Engineer: The target is a phage associated protein from Neisseriaceae.

Target sequence: MSGLIRVYVVQSLNSGDFLCPYEGDVGFTPYLYRAGFFYNYEEAVETALEEIGQNFHVFGFWADQDKQVN

Starting minibinder sequence: NEEEEKRILREILEEFLSAVEINAKIGAKLQIRNVVEFIVEMLEKFKENEDVREIIKEVKKAAEKLDVDKIISLIEELLKKL

Folding the sequences together gives this model.
């Protein structure tokens, strides 16, 4: 299972939408596969507090590390 | 290392359980299906494990029906075997 890294996704519990990249900033999407990955839990929390407030959840997932090999 | 693989698998399943429960609580039906699709992709990396292969199959069927209780039960069953 080498090659997996921990990533975090933020969901607003107000709407069910996830934070995602949008026009160089932060947006919202109902689709998890479009959600932005945070690689630092504290950064995910800080962004969630700025964009959503208190009503959010941070999910941890494992993503494939092999994204720059070409 | 086999111990680390079990630890990672446990963490995936615990997050999966939490994600399904939270989205069910807030009524986010679309998000439940999206969570299942995402988690199944992660579980595919463990498909050499017979129990994981079975869970992938059964969880997809439950998600098609939005059978949240079944999804939770399946995740909990696999967690007990770890």
């Amino acid at each position: 299972m080498s090659g997996l890294i921990r990533v975090y996704v933020v969901q607003s519990l107000n709407s069910g939408d996830f934070l995602c990249p949008y026009e160089g900033d932060v947006g919202f999407t109902p689709y998890l596969y479009r959600a932005g990955f945070f690689y630092n839990y504290e950064e995910a929390v800080e962004t969630a507090l700025e964009e959503i407030g208190q009503n959010f959840h941070v999910f941890g997932f494992w993503a494939d590390q092999d994204k720059q090999v070409n | 290392n086999e111990e680390e693989e079990k630890r990672i698998l446990r963490e995936i399943l615990e997050e999966f359980l939490s994600a399904v429960e939270i989205n069910a609580k807030i009524g986010a039906k679309l998000q439940i299906r999206n969570v299942v699709e995402f988690i199944v992709e992660m579980l595919e990396k463990f498909k050499e494990n017979e129990d994981v292969r079975e869970i992938i199959k059964e969880v997809k069927k439950a998600a098609e029906k939005l059978d949240v209780d079944k999804i939770i039960s399946l995740i909990e069953e696999l967690l007990k075997k770890l």

Analyst: Every structure, gain, loss and unchanged result discussed here is a computational estimate, not a measurement.

Engineer: Binder Ala19, in helix 1, rests against target Phe59. How does predicted affinity change with Ala19→Phe?

Analyst: Predicted affinity rises, so this candidate becomes the parent, the design that further substitutions build on. The ring keeps target Phe59 and reaches Phe18, probably filling aromatic space that alanine leaves empty, although binder Asn34 loses its hydrogen bond to the target's Pro30 backbone.

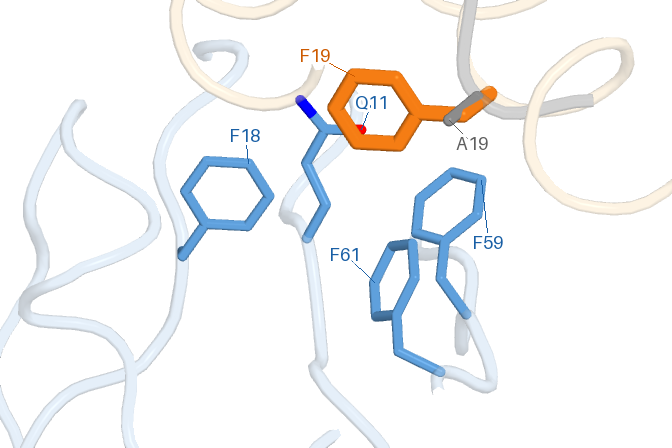
Ala19→Phe, with the old side chain gray, the new one orange, and target Gln11, Phe18, Phe59 and Phe61 blue. Dashes in these pictures mark polar contacts in a single prediction; the description keeps to bonds found in a majority of the models.

Engineer: Binder Asn23 hydrogen-bonds to target Gln11. Which should bind more tightly, the Asn23→Lys candidate or the parent?

Analyst: The parent, by a wide predicted margin, so it stays. The candidate cannot be placed reliably on the target. A long, charged lysine may be unable to replace the short amide's hydrogen bond.

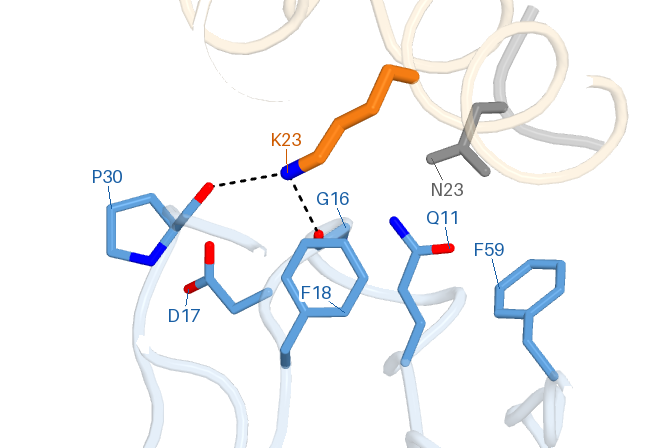
Asn23→Lys, with target Gln11, Gly16, Phe18 and Phe59.

Engineer: In helix 2, binder Lys45 touches target Leu4 and forms a salt bridge with Asp64. Is binding predicted to be better with Lys45→His?

Analyst: Yes, better, and histidine is carried forward. It keeps target Leu4 but gives up the salt bridge. Binder Phe19 gains target Leu32 and Phe61, and binder Glu5 gains target Met1, suggesting that the compact ring lets the helices settle more closely.

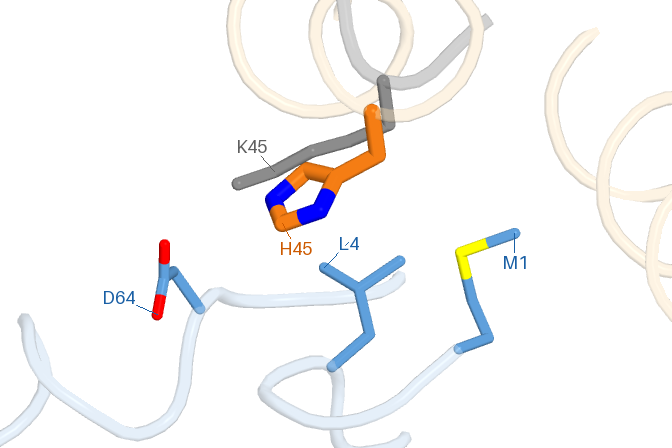
Lys45→His, with target Met1, Leu4 and Asp64.

Engineer: Binder Glu41 forms a salt bridge with target Lys67. Does Glu41→Gly reduce binding?

Analyst: No, predicted binding holds, though the substitution is not adopted. Glycine makes no lasting target contact, so the bridge probably adds little, as is common for charge pairs exposed to water.

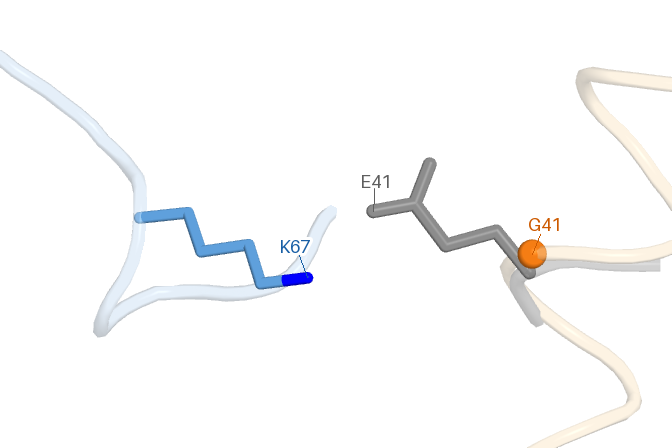
Glu41→Gly, with target Lys67.

Engineer: Binder Asn34 grazes target Leu32, while binder Glu77, in helix 4, has no stable target contact. Do Asn34→Gln and Glu77→Asn together impair binding?

Analyst: No, they improve predicted binding, and both join the parent. Gln34 hydrogen-bonds to the target backbone at Pro30 and Leu32 and lies against Tyr31 and Leu32, while binder Phe19 loses target Leu32. Asn77 stays off the interface. Glutamine's longer reach is a plausible explanation, but neither substitution is tested alone.

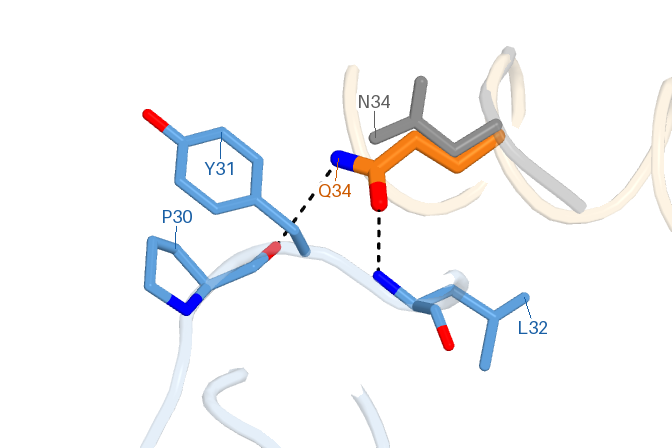
Asn34→Gln, with target Pro30, Tyr31 and Leu32.

Engineer: Binder Met42 lies against target Phe61 and Trp62. In deciding what to keep, should we expect Met42→Phe to bind worse than the parent?

Analyst: Yes, far worse in the prediction, so methionine stays. The ring retains only target Trp62, and binder Glu15 also loses target Phe61. A bulky, rigid side chain probably fits poorly here despite its aromatic neighbours.

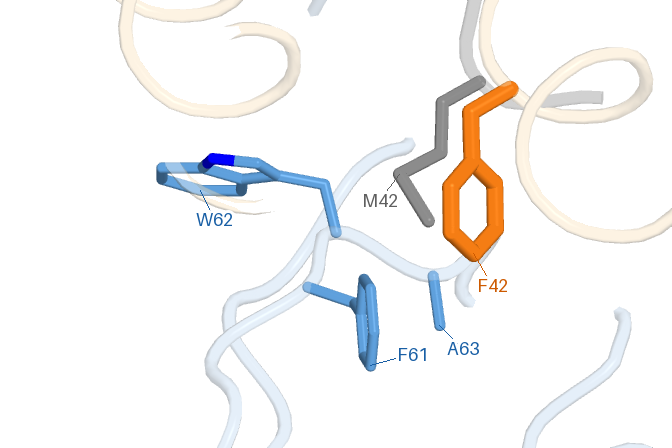
Met42→Phe, with target Phe61, Trp62 and Ala63.

Engineer: Binder Ile8 touches target Trp62, and binder Glu11 grazes target Arg6 and Trp62. Binder Glu15 lies along target Phe59, Gly60 and Phe61, and binder Phe19 meets target Phe18, Phe59 and Phe61. What happens to affinity with Ile8→Phe, Glu11→Asp, Glu15→Thr and Phe19→Ser?

Analyst: Predicted affinity falls sharply, and none is kept. Phe8 touches target Leu4 and Trp62, Asp11 bonds with target Arg6 and Trp62, and Thr15 hydrogen-bonds to the target's Gly60 backbone. However, Ser19 retains only target Phe59, binder Ile12 loses target Trp62, and binder Val35 loses target Leu32 and Phe61. Lost hydrophobic packing probably outweighs the polar gains, though no single substitution can be blamed.

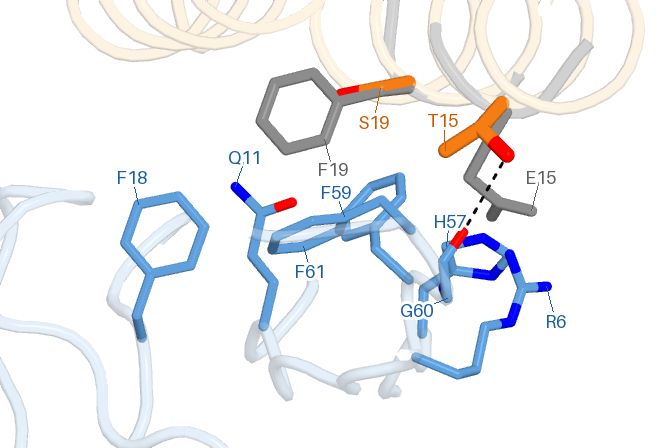
Glu15→Thr and Phe19→Ser, with target Arg6, Phe18, Phe59, Gly60 and Phe61.

Engineer: Binder Ile55, in helix 3, is off the interface. Which should bind more tightly, Ile55→Phe or the parent?

Analyst: Neither; their predictions look equivalent, and the parent stays. Phenylalanine does not engage the target either, which probably explains the tie.

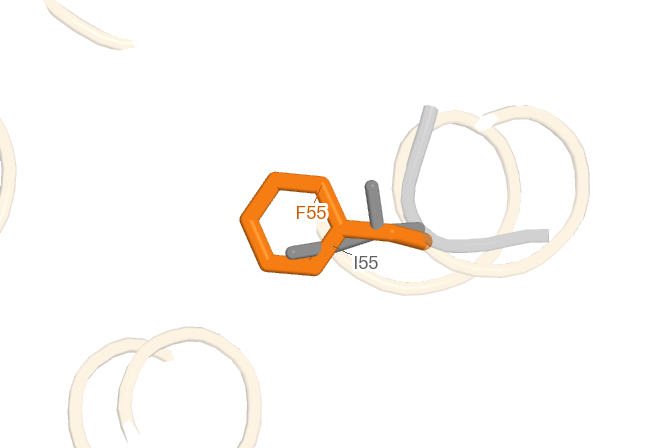
Ile55→Phe, with no target residue near enough to draw.

Engineer: Binder Phe19 contacts target Phe18, Phe59 and Phe61. Is binding better with the reversal Phe19→Ala?

Analyst: No, it is predicted to be much worse, so phenylalanine remains. Alanine reaches only target Phe59, and binder Val35 loses target Phe61. The ring appears both to fill the aromatic patch and to support neighbouring packing.

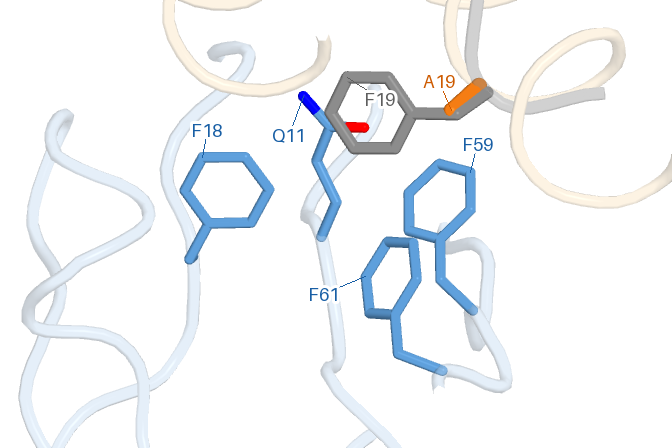
Phe19→Ala, with target Gln11, Phe18, Phe59 and Phe61.

Engineer: Binder Glu50, in helix 3, has no regular target partner. Does Glu50→Lys reduce binding?

Analyst: No, computed binding holds, and the parent is unchanged. Binder His45 picks up target Met1, but lysine finds no partner, suggesting that charge matters little at this position.

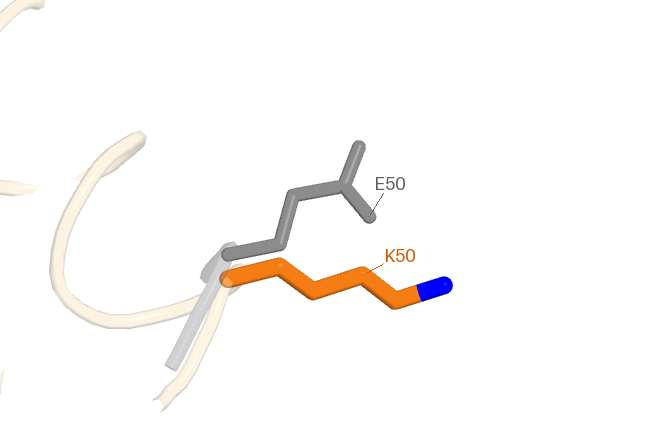
Glu50→Lys, with no target residue close enough to show.

Engineer: Binder Glu5 brushes target Met1, and binder Phe19 sits against target Phe18, Phe59 and Phe61. Do Glu5→Arg and Phe19→Ala impair binding?

Analyst: Yes, predicted binding is severely impaired, and the pair is dropped. Arg5 makes no lasting contact, Ala19 keeps only target Phe59, and binder Val35 loses target Leu32 and Phe61. Removing the ring already causes a large loss alone, so it probably accounts for this one.

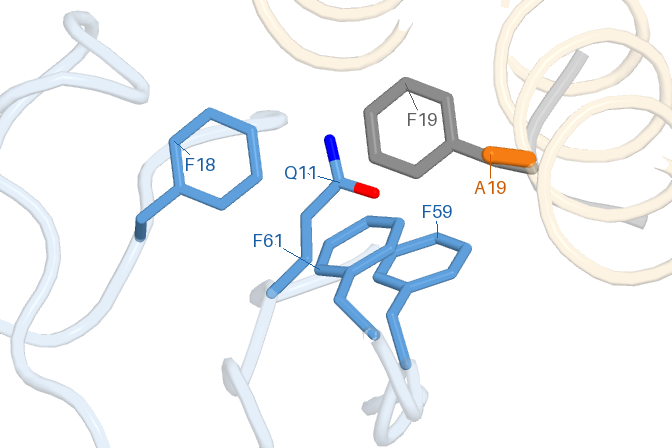
Phe19→Ala, with the target's Gln11, Phe18, Phe59 and Phe61.

Engineer: Binder Glu5 brushes target Met1, binder Ser18 grazes target His57 and Phe59, binder Met42 meets target Phe61 and Trp62, and binder Ile55 has no target partner. Should we expect a candidate with Glu5→Arg, Ser18→Lys, Met42→Val and Ile55→Phe to bind worse than the parent?

Analyst: No, it is predicted to bind better, and all four are carried forward. Arg5 rests on target Met1, Lys18 skims target Phe59, Val42 meets target Leu4 and Trp62, and Phe55 remains off the interface. Binder Phe38 trades target Phe37 for Ala63, and binder His45 gains target Gly3. The smaller valine may let helix 2 seat better, but its contribution is not isolated.

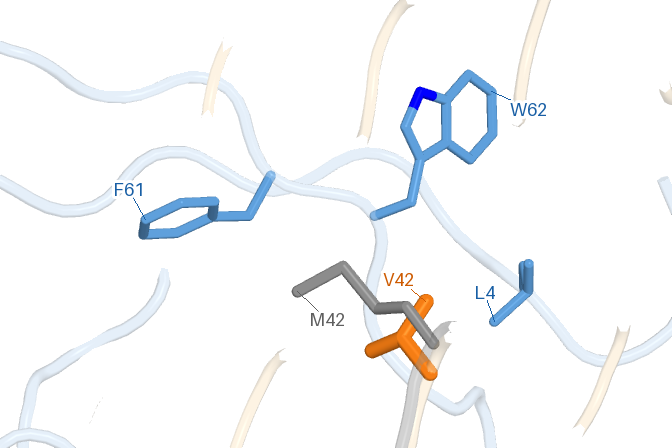
Met42→Val, with target Leu4, Phe61 and Trp62.

Engineer: Binder Glu4 hydrogen-bonds to the target's Met1 backbone, and binder Phe46 covers target Met1 and Leu4. How does affinity respond to Glu4→Gln with Phe46→Ile?

Analyst: Predicted affinity falls, so neither is kept. Gln4 has no stable contact, and Ile46 retains only target Leu4. Both let go of the start of the target chain, and either could explain the loss.

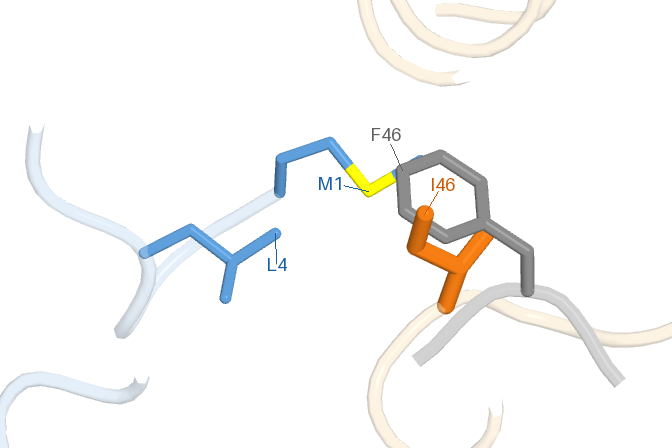
Phe46→Ile, with target Met1 and Leu4.

Engineer: Binder Phe38 nestles against target Leu32, Phe61 and Ala63. Which should bind more tightly, Phe38→Arg or the parent?

Analyst: The parent is predicted to, and it stays. Arginine touches target Leu32, Phe37 and Phe61 and hydrogen-bonds to the Leu32 backbone. However, binder Glu11 loses its hydrogen bond to target Trp62, and binder Glu41 its bridge to target Lys67. Placing a charge in this hydrophobic patch probably costs more than the new bond returns.

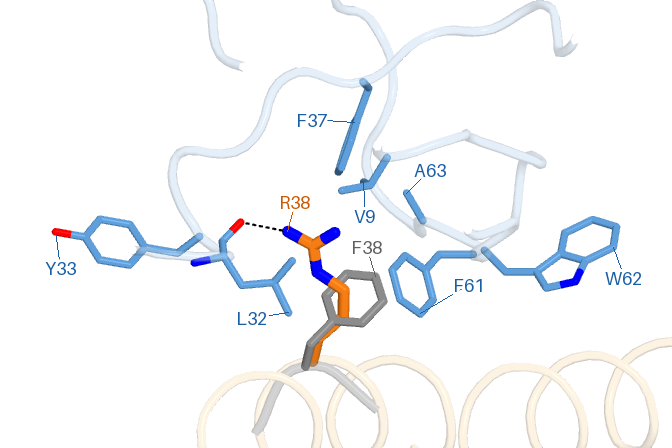
Phe38→Arg, with target Leu32, Phe37, Phe61 and Ala63.

Engineer: Binder Glu15 lies along target Phe59 to Phe61, bonding to the Gly60 backbone, and binder Ile22 touches target His57 and Phe59. Binder Asn23 and Glu41 pair with target Gln11 and Lys67, respectively. Is binding better with Glu15→Lys, Ile22→Glu, Asn23→Lys and Glu41→Arg?

Analyst: No, predicted binding is far worse, and the candidate is discarded. No dependable bound arrangement emerges, so contacts cannot explain the result. Asn23→Lys has the same effect alone and may be sufficient, leaving the others' effects unknown.

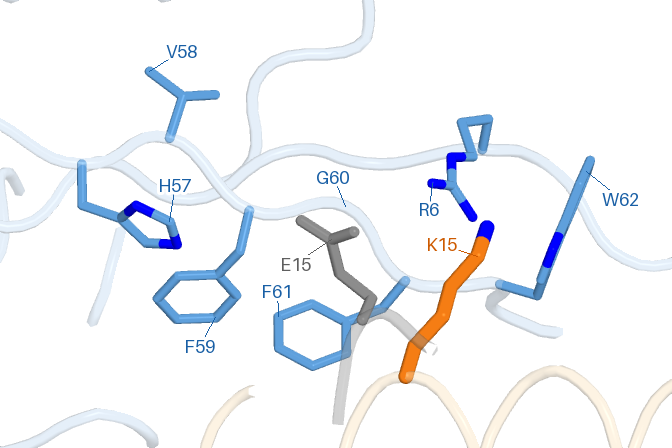
Glu15→Lys, with target Arg6, Phe59, Gly60 and Phe61.

Engineer: Binder Ile12 touches target Trp62, and binder Phe19 meets target Phe18, Phe59 and Phe61. Binder Phe38 meets target Leu32, Phe61 and Ala63, while binder His45 touches target Gly3 and Leu4 and hydrogen-bonds to Asp64. Do Ile12→Val, Phe19→Ser, Phe38→Asn and His45→Met reduce binding?

Analyst: Yes, the predicted reduction is large, and the parent stands. On the target, Val12 keeps Trp62, Ser19 keeps only Phe59, Asn38 keeps Leu32 and Phe61, and Met45 touches Leu4 and Asp64. Binder Glu15 gains a salt bridge to target Arg6 but loses Phe61, while binder Ile22 and Val35 lose target Phe59 and Leu32, respectively. Replacing both phenylalanines with small polar groups is the likely cause, though the effects cannot be separated.

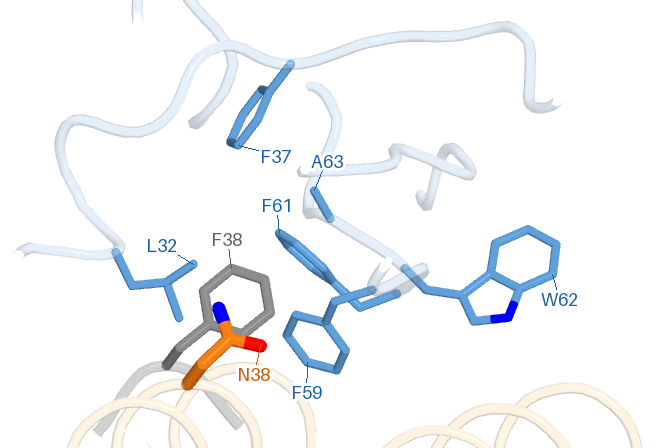
Phe38→Asn, with target Leu32, Phe37, Phe61 and Ala63.

Engineer: Binder Phe19 still spans target Phe18, Phe59 and Phe61. Does Phe19→Gln impair binding?

Analyst: Yes, modelled binding is greatly impaired, so the ring stays. Glutamine holds only target Phe59. Binder Glu15 loses target Phe61, and binder Gln34 and Val35 lose their packing against target Leu32. Like alanine and serine, glutamine apparently lacks the broad hydrophobic face this patch favors.

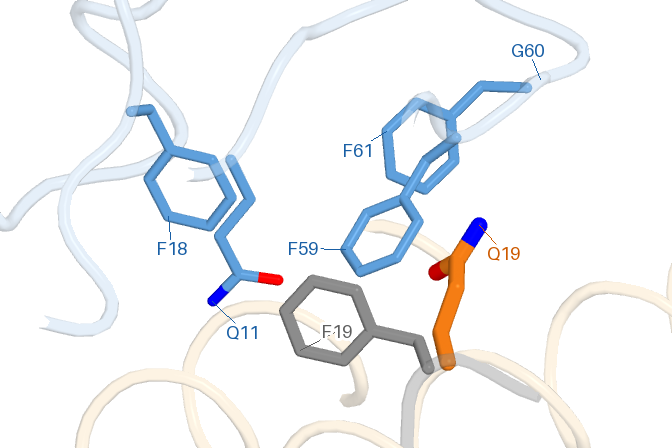
Phe19→Gln, with target Gln11, Phe18, Phe59 and Phe61.

Engineer: Binder Gln31, in helix 2, hydrogen-bonds to the target's Gly16 backbone and leans on Phe18. Should we expect Gln31→Ile to bind worse than the parent?

Analyst: Yes, far worse by prediction, and it is not kept. Isoleucine touches target Gly16 and Phe18, but its side chain cannot hydrogen-bond, and binder Ile26 loses target Leu13. The amide probably anchors this edge of the interface.

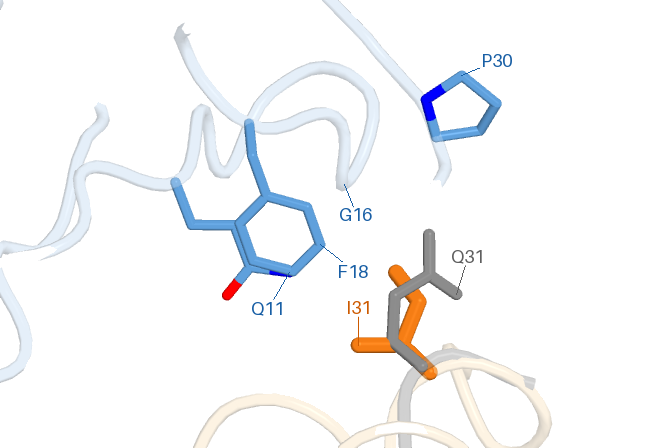
Gln31→Ile, with target Gln11, Gly16, Phe18 and Pro30.

Engineer: Which design is best overall?

Analyst: The current parent, which is predicted to bind far better than the starting design. It carries Glu5→Arg, Ser18→Lys, Ala19→Phe, Asn34→Gln, Met42→Val, Lys45→His, Ile55→Phe and Glu77→Asn.

Final sequence: NEEERKRILREILEEFLKFVEINAKIGAKLQIRQVVEFIVEVLEHFKENEDVREFIKEVKKAAEKLDVDKIISLIENLLKKL

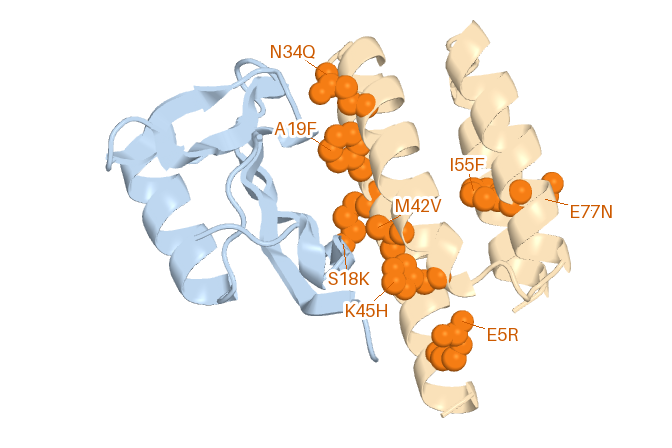
The final complex, with the target pale blue, the binder pale orange and side chains that differ from the start as orange spheres.

Engineer: What does this target want from a binder?

Analyst: The predictions favor hydrophobic packing from helices 1 and 2 against the target's aromatic strands. The clearest preference is binder Phe19 against target Phe18, Phe59 and Phe61. Binder Phe38 is preferred to arginine beside target Leu32 and Phe61, and binder His45 to lysine beside target Leu4. Binder position 42 accommodates methionine or valine against target Trp62.

Around that core, the predictions favor neutral amides: binder Asn23 for target Gln11, and binder Gln31 for the target's Gly16 backbone. Support for binder Gln34, and for binder Glu4 and Phe46 at target Met1, comes only from combined substitutions. The single changes at binder positions 41, 50 and 55 make little predicted difference.

On the binder, the predictions argue against small or polar residues at 19, lysine at 23, isoleucine at 31, arginine at 38 and phenylalanine at 42.